# Side-chain edits in a minibinder against a probable thioesterase

The target is a probable thioesterase from Pseudomonadota, or possibly one domain of it.

Target sequence: MARIKIELPDHFAFSTALPIYLSQINYGGHLDNALLLTLVSEARSRYFQSLGYTELDVEGLGIVLADAAVQYRSEAFHGETMVVDMAAEDFNRYGCDLIWRMCDQASGREVARGKSGIVFFDYGKRAIAEVPAAFRARFS

Starting minibinder, 84 residues: GVVFVNEELIGMMPPEEAIEFFKNLVEAAEGMDDADIASLKKVVAAGQRDLKKRGDKYTPAQKKELQDLINKFKAKIAALEAAQ

The predicted pose of the binder on its target:
């Protein structure tokens, strides 16, 4: 396989299971790549909820997706449940990367992995903001 | 590859932070091969649109730096396409 830029962390502390609903399947019976990303968005919301936050309120700041990269490994189908693991990595002044991996629950088959770059945003000021100290401290 | 770049958010960054954002994408992409050409083109397009939309917010030196980064990507894309 060609060199992959998306390296997984040694450990994922968060995991969530997401069934594939029929509305997410193209007529050929597999998960559309764009709809796969909506599952990742749900997993990200649950990730912040697991830390006691929402995507609109992490210590008074929101998070905004700045960029995303995905490596697709295999197809997923209706009747399968996707397990999405997620971890925060590579902190900088304004954000971090959320590294994720999606696997079929029953078989362990990796469907995709990716990296979502997030930036903290002050909606009151309509400006990017520094990573909240309390959030960063969770990962020290 | 790269499937999303948030151009609206980039437009809210101070110029020095936007340049650093694109510099990091350029540096990450220097190790890419021909399988990543579409991803590289997305980054080029984002940089070009930011310069077009808000070039007046950059100093002349910053504008040149961003254009040089974009040109480096374009040269990389051209080299990868030629090797196909």

The site centers on a target strand running from Val64 to Tyr72. The binder lays its own strand alongside, pairing through backbone hydrogen bonds. Its first helix meets a hydrophobic patch that includes target Val119, Phe121 and Ile128, while its second helix crosses target Asp67 and reaches Tyr94 in a loop.

All structures and outcomes here come from computational prediction and assessment of the interface, not from measurement. Each variant is made from, and compared with, the best design so far, called the reference.

## 1. F4M

Binder Phe4, in the strand, rests against target Leu65, Ala66 and Asp67 and pairs with the backbone of Ala68. Were the binder to take on F4M, the predicted result would be a large improvement in binding.

Met4 keeps the backbone bond but gives up the ring's packing. The contacts alone do not explain the gain, though a slimmer, flexible side chain may let the strands settle together more easily. F4M is carried forward.

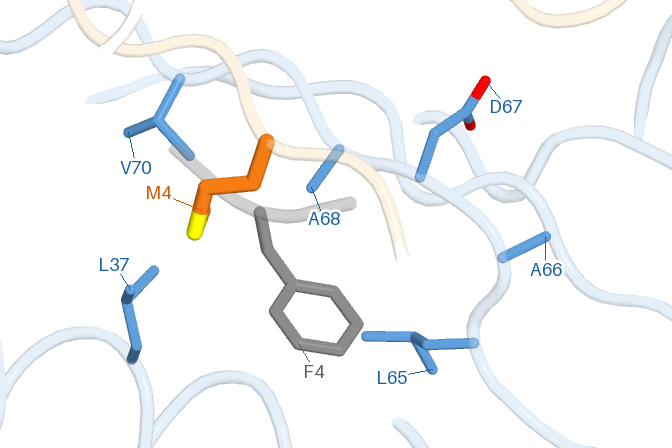
F4M near target Leu65, Ala66, Asp67 and Ala68, with the old side chain in gray, the new in orange and target residues in blue. Only one of the repeated predictions is pictured each time, with dashes for its possible hydrogen bonds; a bond that most other predictions lack is treated as absent in the text.

## 2. V3F

The next edit is V3F, at a binder strand position where valine touches target Ala69. The computed outcome for binding is a steep decline.

Phe3 still meets Ala69, but binder Met32 moves from that residue to target Ile6, and binder Phe21 loses target Val119. The ring probably needs more room than this position offers and displaces its neighbors. Val3 stays.

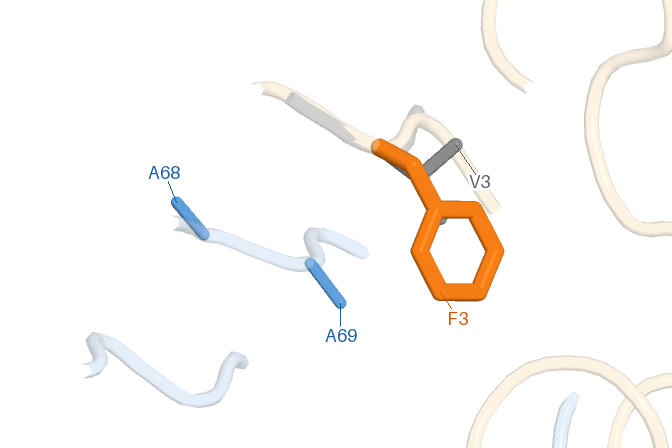
V3F beside target Ala68 and Ala69.

## 3. N6I

Binder Asn6, also in the strand, hydrogen-bonds to the backbone of target Leu65, and both packs against Ala66 and pairs with its backbone. In the prediction, the N6I variant seems to bind less strongly than the reference.

The binder adopts a different pose, with the isoleucine against target Val64, Leu65 and Ala66 and its backbone bond moved to Leu65. A branched hydrophobic residue may disturb the strand pairing by more than its packing repays. Asn6 stays.

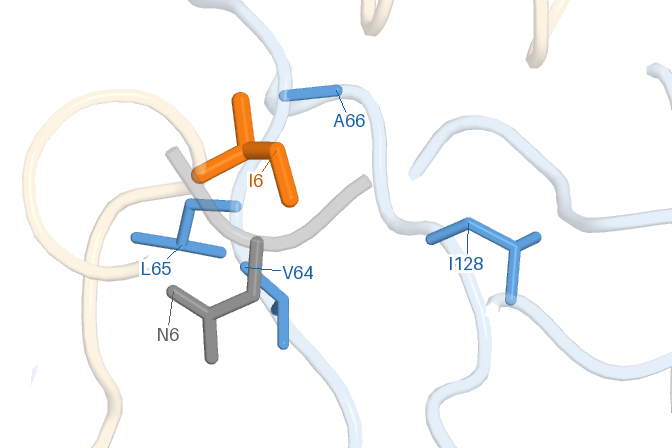
N6I with the two binders overlaid, near target Val64, Leu65 and Ala66.

## 4. G1S

Consider G1S at the binder's amino terminus, where glycine only grazes target Val70 and Gln71. It is predicted to hurt binding.

Ser1 makes firmer contact with Gln71, so the contacts offer no clear reason. Glycine's backbone freedom may be useful at the entrance to the strand. The edit is dropped.

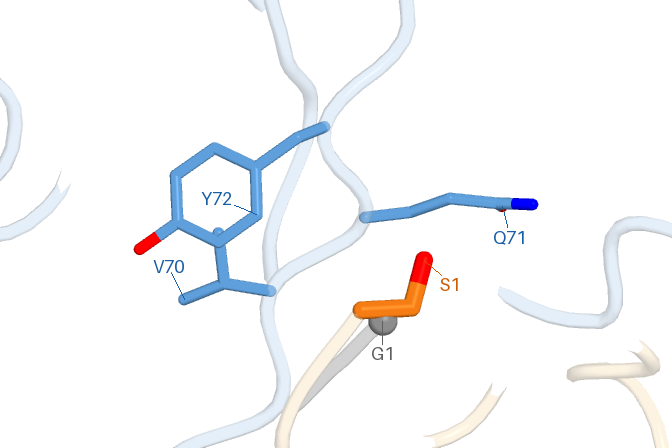
G1S beside target Val70, Gln71 and Tyr72.

## 5. L9D

Leu9, in the binder's first helix, nestles among target Val64, Ala66, Val119 and Ile128. Modelled binding after L9D is far weaker.

The variant cannot be placed reliably on the target, so its new contacts are unknown. The likely trouble is that aspartate removes hydrophobic packing and brings a charge that is costly to bury among nonpolar residues. Leu9 stays.

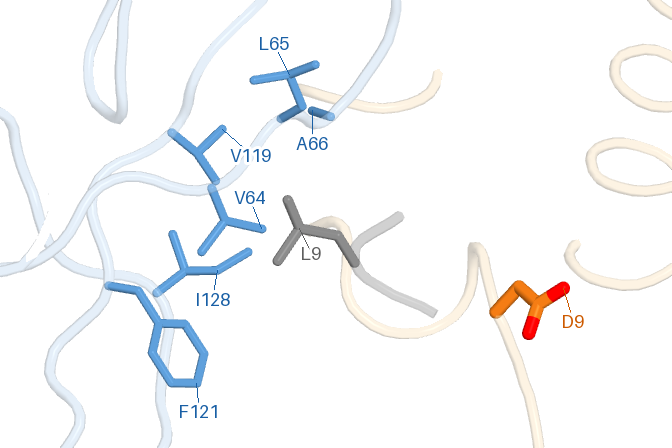
L9D laid onto the reference pose, among target Val64, Ala66, Val119 and Ile128.

## 6. A28I

Here A28I is examined, in the binder's second helix, where alanine scarcely reaches target Ala69. Predicted binding is enhanced by it.

Ile28 packs against both Ala69 and target Lys115, while binder Met32 lets go of Ala69. The larger side chain plausibly fills space that alanine leaves empty, and lysine's long hydrocarbon stem can serve as a packing surface. A28I joins F4M in the reference.

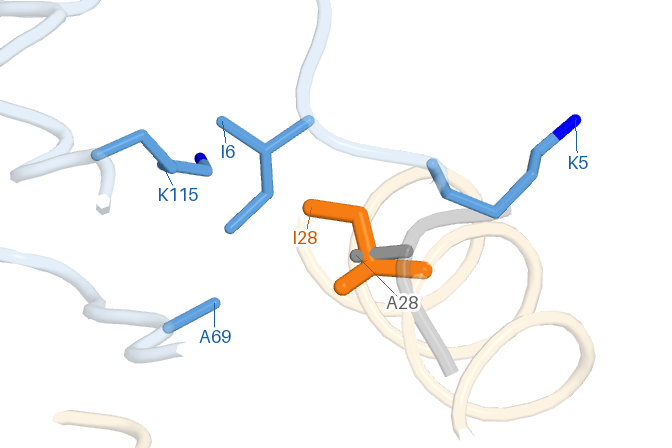
A28I near target Lys5, Ile6, Ala69 and Lys115.

## 7. F21W

Binder Phe21, in the second helix, lies over target Ala66, Asp67 and Val119. With F21W, the expected result would be a loss of binding strength.

Trp21 keeps those partners and adds target Gly117, but binder Val3 loses target Ala69. The larger ring may crowd the space between helix and target, so that touching more does not mean fitting better. The reference is unchanged.

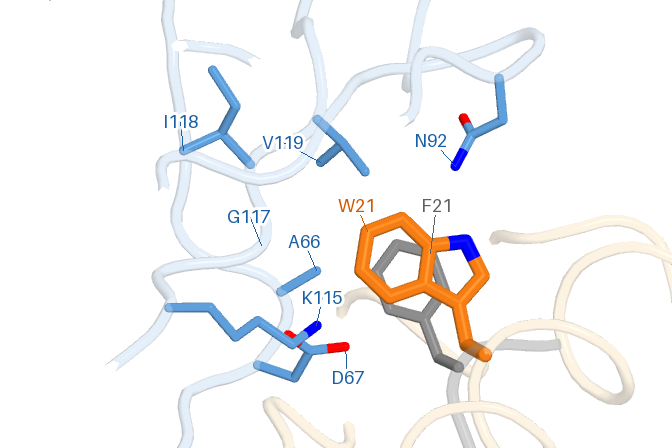
F21W near target Ala66, Asp67, Gly117 and Val119.

## 8. E17D

The edit E17D shortens binder Glu17, a second-helix residue that hydrogen-bonds to target Asn92 and leans on Tyr94. The predicted outcome is a decline in binding.

Asp17 keeps Tyr94 and trades the Asn92 bond for a salt bridge with target Arg93. Binder Val3 again loses target Ala69. Glutamate's longer reach may suit this loop better, and salt bridges exposed to water often contribute little. Glu17 stays.

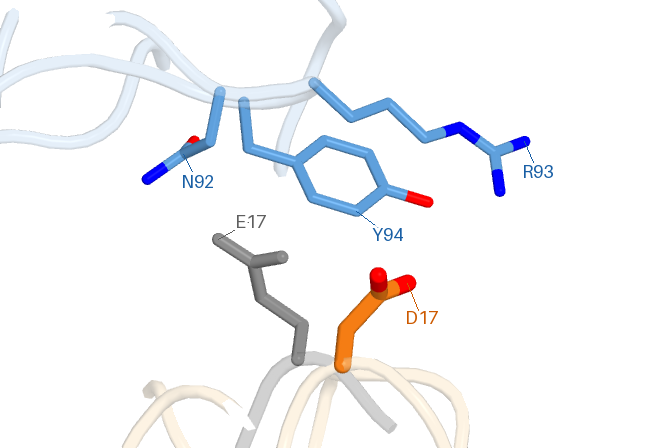
E17D beside target Asn92, Arg93 and Tyr94.

## 9. N6D

N6D returns to binder Asn6, which bonds to the backbones of target Leu65 and Ala66. As modelled, this variant seems to bind about as strongly as the reference.

Asp6 loses the bond to Leu65 but preserves both the pairing and the packing with Ala66. Read alongside N6I, this suggests that a compact polar shape that maintains the strand alignment matters more than the Leu65 bond. The edit is not kept.

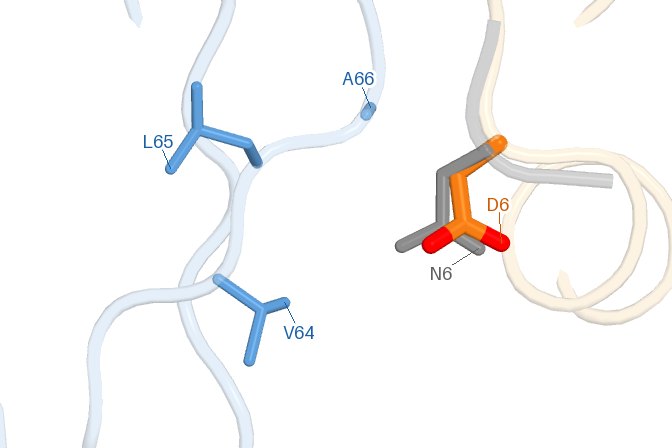
N6D beside target Val64, Leu65 and Ala66.

## 10. D33E

Now take D33E, in a binder loop where aspartate just brushes target Arg3. It leaves predicted binding essentially unchanged.

Glu33 makes an equally faint contact with target Ala2. The charge is the same and the position is peripheral, so a little extra length probably has nothing to act on. Asp33 stays.

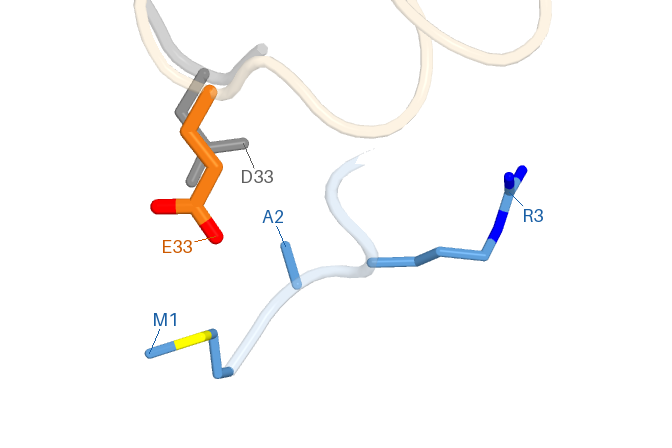
D33E near target Met1, Ala2 and Arg3.

## 11. L25V

Leu25, in the binder's second helix, sits against target Asp67. Computed binding after L25V is weaker.

Val25 still touches Asp67, but binder Val3 loses target Ala69. Valine is shorter and less comfortable in a helix, so it may support the surrounding packing less well. Leu25 stays.

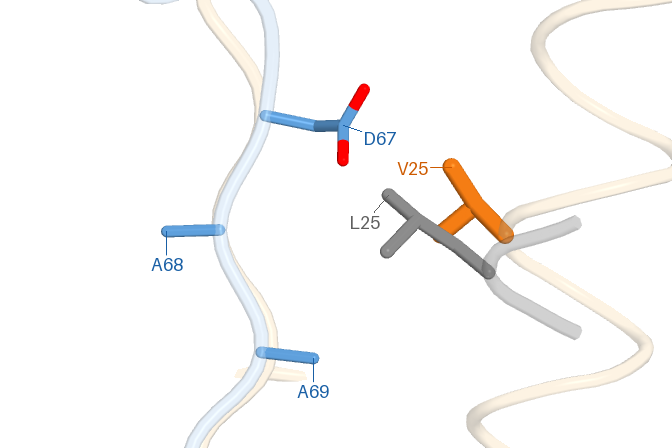
L25V beside target Asp67, Ala68 and Ala69.

## 12. L25F

Here L25F is examined, putting a ring where binder Leu25 meets target Asp67. Predicted binding is greatly diminished.

Phe25 reaches target Ala68 as well as Asp67, and binder Asp33 settles against target Arg3, but binder Ile28 loses target Ala69. The added bulk probably pushes the helix out of its seat. The edit is dropped.

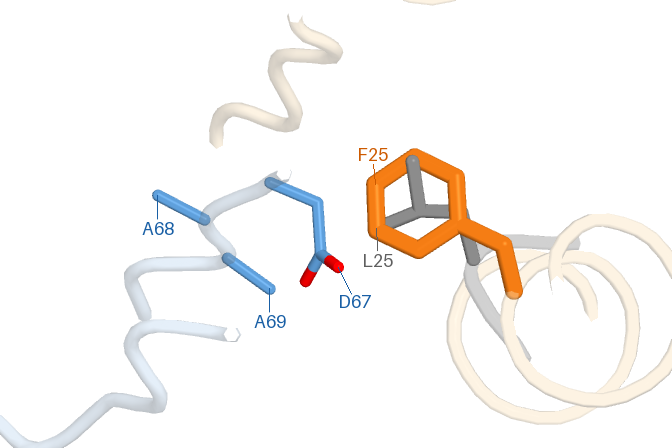
L25F beside target Asp67, Ala68 and Ala69.

## 13. L25K

L25K places a positive charge where binder Leu25 touches target Asp67. Were the binder to take it on, the modelled result would be a large loss of binding.

Lys25 keeps the contact and forms a salt bridge with Asp67, yet binder Val3 loses target Ala69 and binder Ile28 loses target Lys115. The ion pair may not repay the cost of taking lysine out of water. Together, the variants at this position suggest a space suited to a nonpolar residue of leucine's size. Leu25 stays.

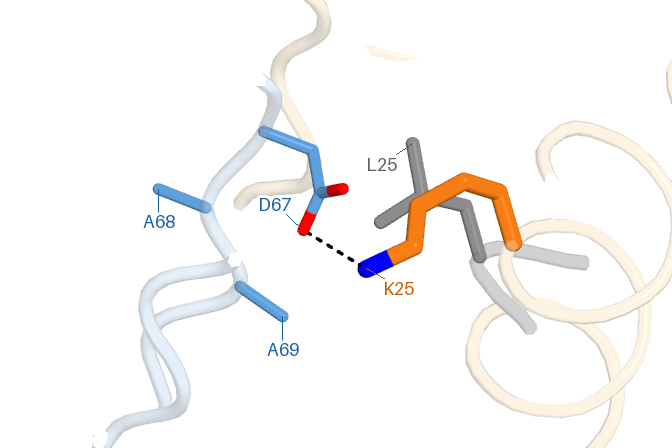
L25K beside target Asp67, Ala68 and Ala69.

## 14. F21I

With F21I, the binder gives up the ring that covers target Ala66, Asp67 and Val119. The computed outcome is an improvement in binding.

Ile21 touches only Asp67, but elsewhere binder Val2 now packs against target Val70, and binder Asn24 hydrogen-bonds to target Lys115. Less bulk may let the binder sit closer, which would also fit the decline with tryptophan. F21I is carried forward with F4M and A28I.

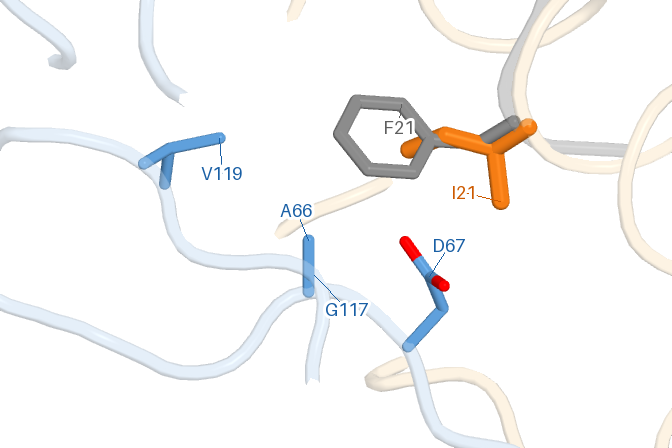
F21I near target Ala66, Asp67, Gly117 and Val119.

## 15. I21V

Binder Ile21 now rests on target Asp67, and I21V trims it by one carbon. The variant is predicted to bind about as strongly as the reference.

Val21 holds the same contact. A compact, branched hydrophobic side chain appears sufficient here, with no further benefit from this small reduction. The reference keeps Ile21.

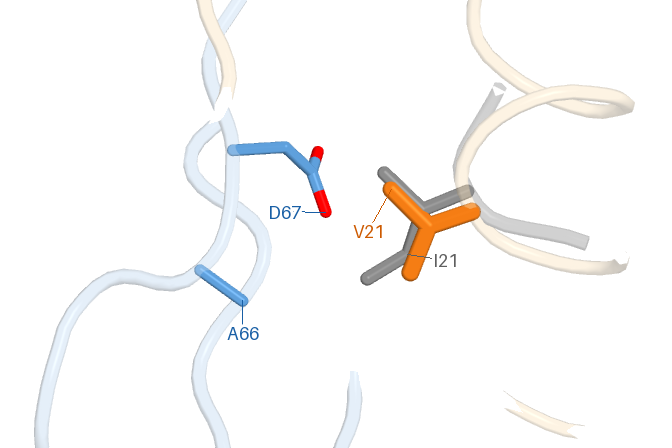
I21V beside target Ala66 and Asp67.

## 16. M13N

Let's turn to M13N, in the loop after the binder's first helix, where methionine lies against target Ile128. It is expected to hurt binding severely.

Asn13 only skims target Val119 and Ile128, and binder Met12 loses Ile128 too. Binder Glu16 gains a salt bridge with target Arg93, and binder Glu17 a hydrogen bond to target Asn92. These polar additions apparently cannot replace the nonpolar cover over Ile128. Met13 stays.

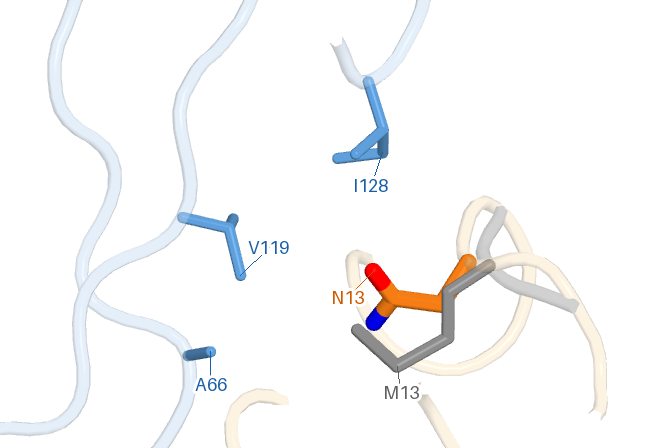
M13N near target Ala66, Val119 and Ile128.

## 17. E30W

Glu30, in the binder's second helix, has no lasting contact with the target. Predicted binding after E30W is about the same.

Trp30 finds no partner either. Binder Leu9 gains target Phe121 while binder Met12 loses target Ile128, with no evident net effect. The position is probably too far from the target for even a large side chain to matter. Glu30 stays.

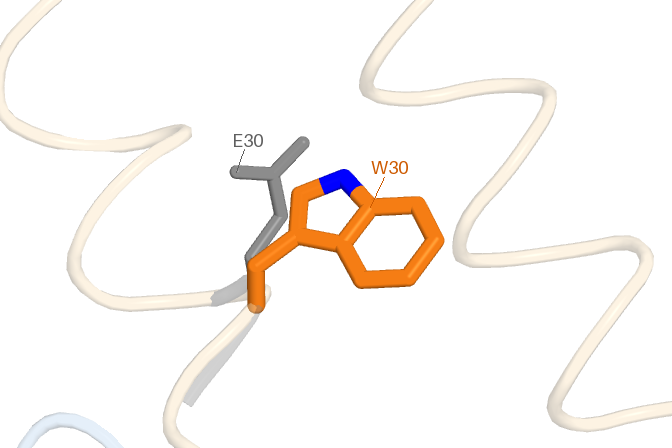
E30W, with no target residue close enough to be drawn.

## What the predictions favor

The best design overall combines F4M, A28I and F21I. Its predicted binding is far better than that of the starting design, and its interface is modelled with confidence.

Final sequence: GVVMVNEELIGMMPPEEAIEIFKNLVEIAEGMDDADIASLKKVVAAGQRDLKKRGDKYTPAQKKELQDLINKFKAKIAALEAAQ

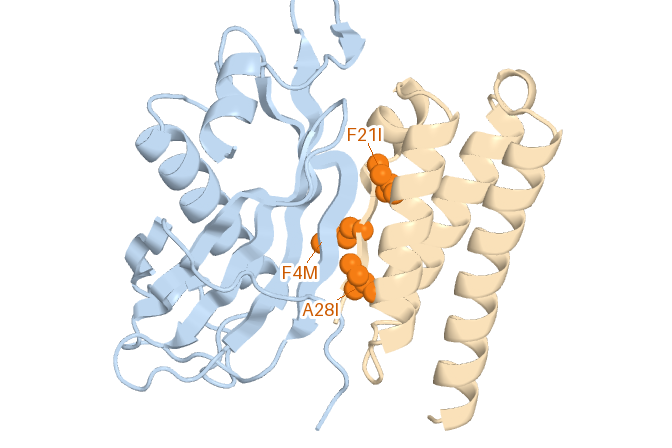
The whole final complex, with the target in pale blue, the binder in pale orange and the side chains changed by F4M, F21I and A28I as orange spheres.

The predictions favor a binder strand whose Val2, Met4 and Asn6 pair with the backbones of target Val70, Ala68 and Ala66. Along this stretch, they prefer glycine to serine at position 1, and prefer valine at 3 and methionine at 4 to phenylalanine. Position 6 does best with a compact polar residue, either asparagine or aspartate.

They also favor nonpolar cover for the target's hydrophobic patch, supplied by binder Leu9, Met12 and Met13 over target Val64, Ala66, Val119, Phe121 and Ile128. On the binder's second helix, the preferences are glutamate at 17 beside target Tyr94, isoleucine or valine at 21 and leucine at 25 over target Asp67, and isoleucine at 28 against target Ala69 and Lys115. Binder positions 30 and 33 are indifferent to the edits tried.

The predictions disfavor aromatic bulk at binder positions 3, 4, 21 and 25, and charged or polar replacements at 9, 13 and 25. An added contact or salt bridge is a poor guide by itself: this target appears to reward side chains sized so that the strand and both helices can sit against it together.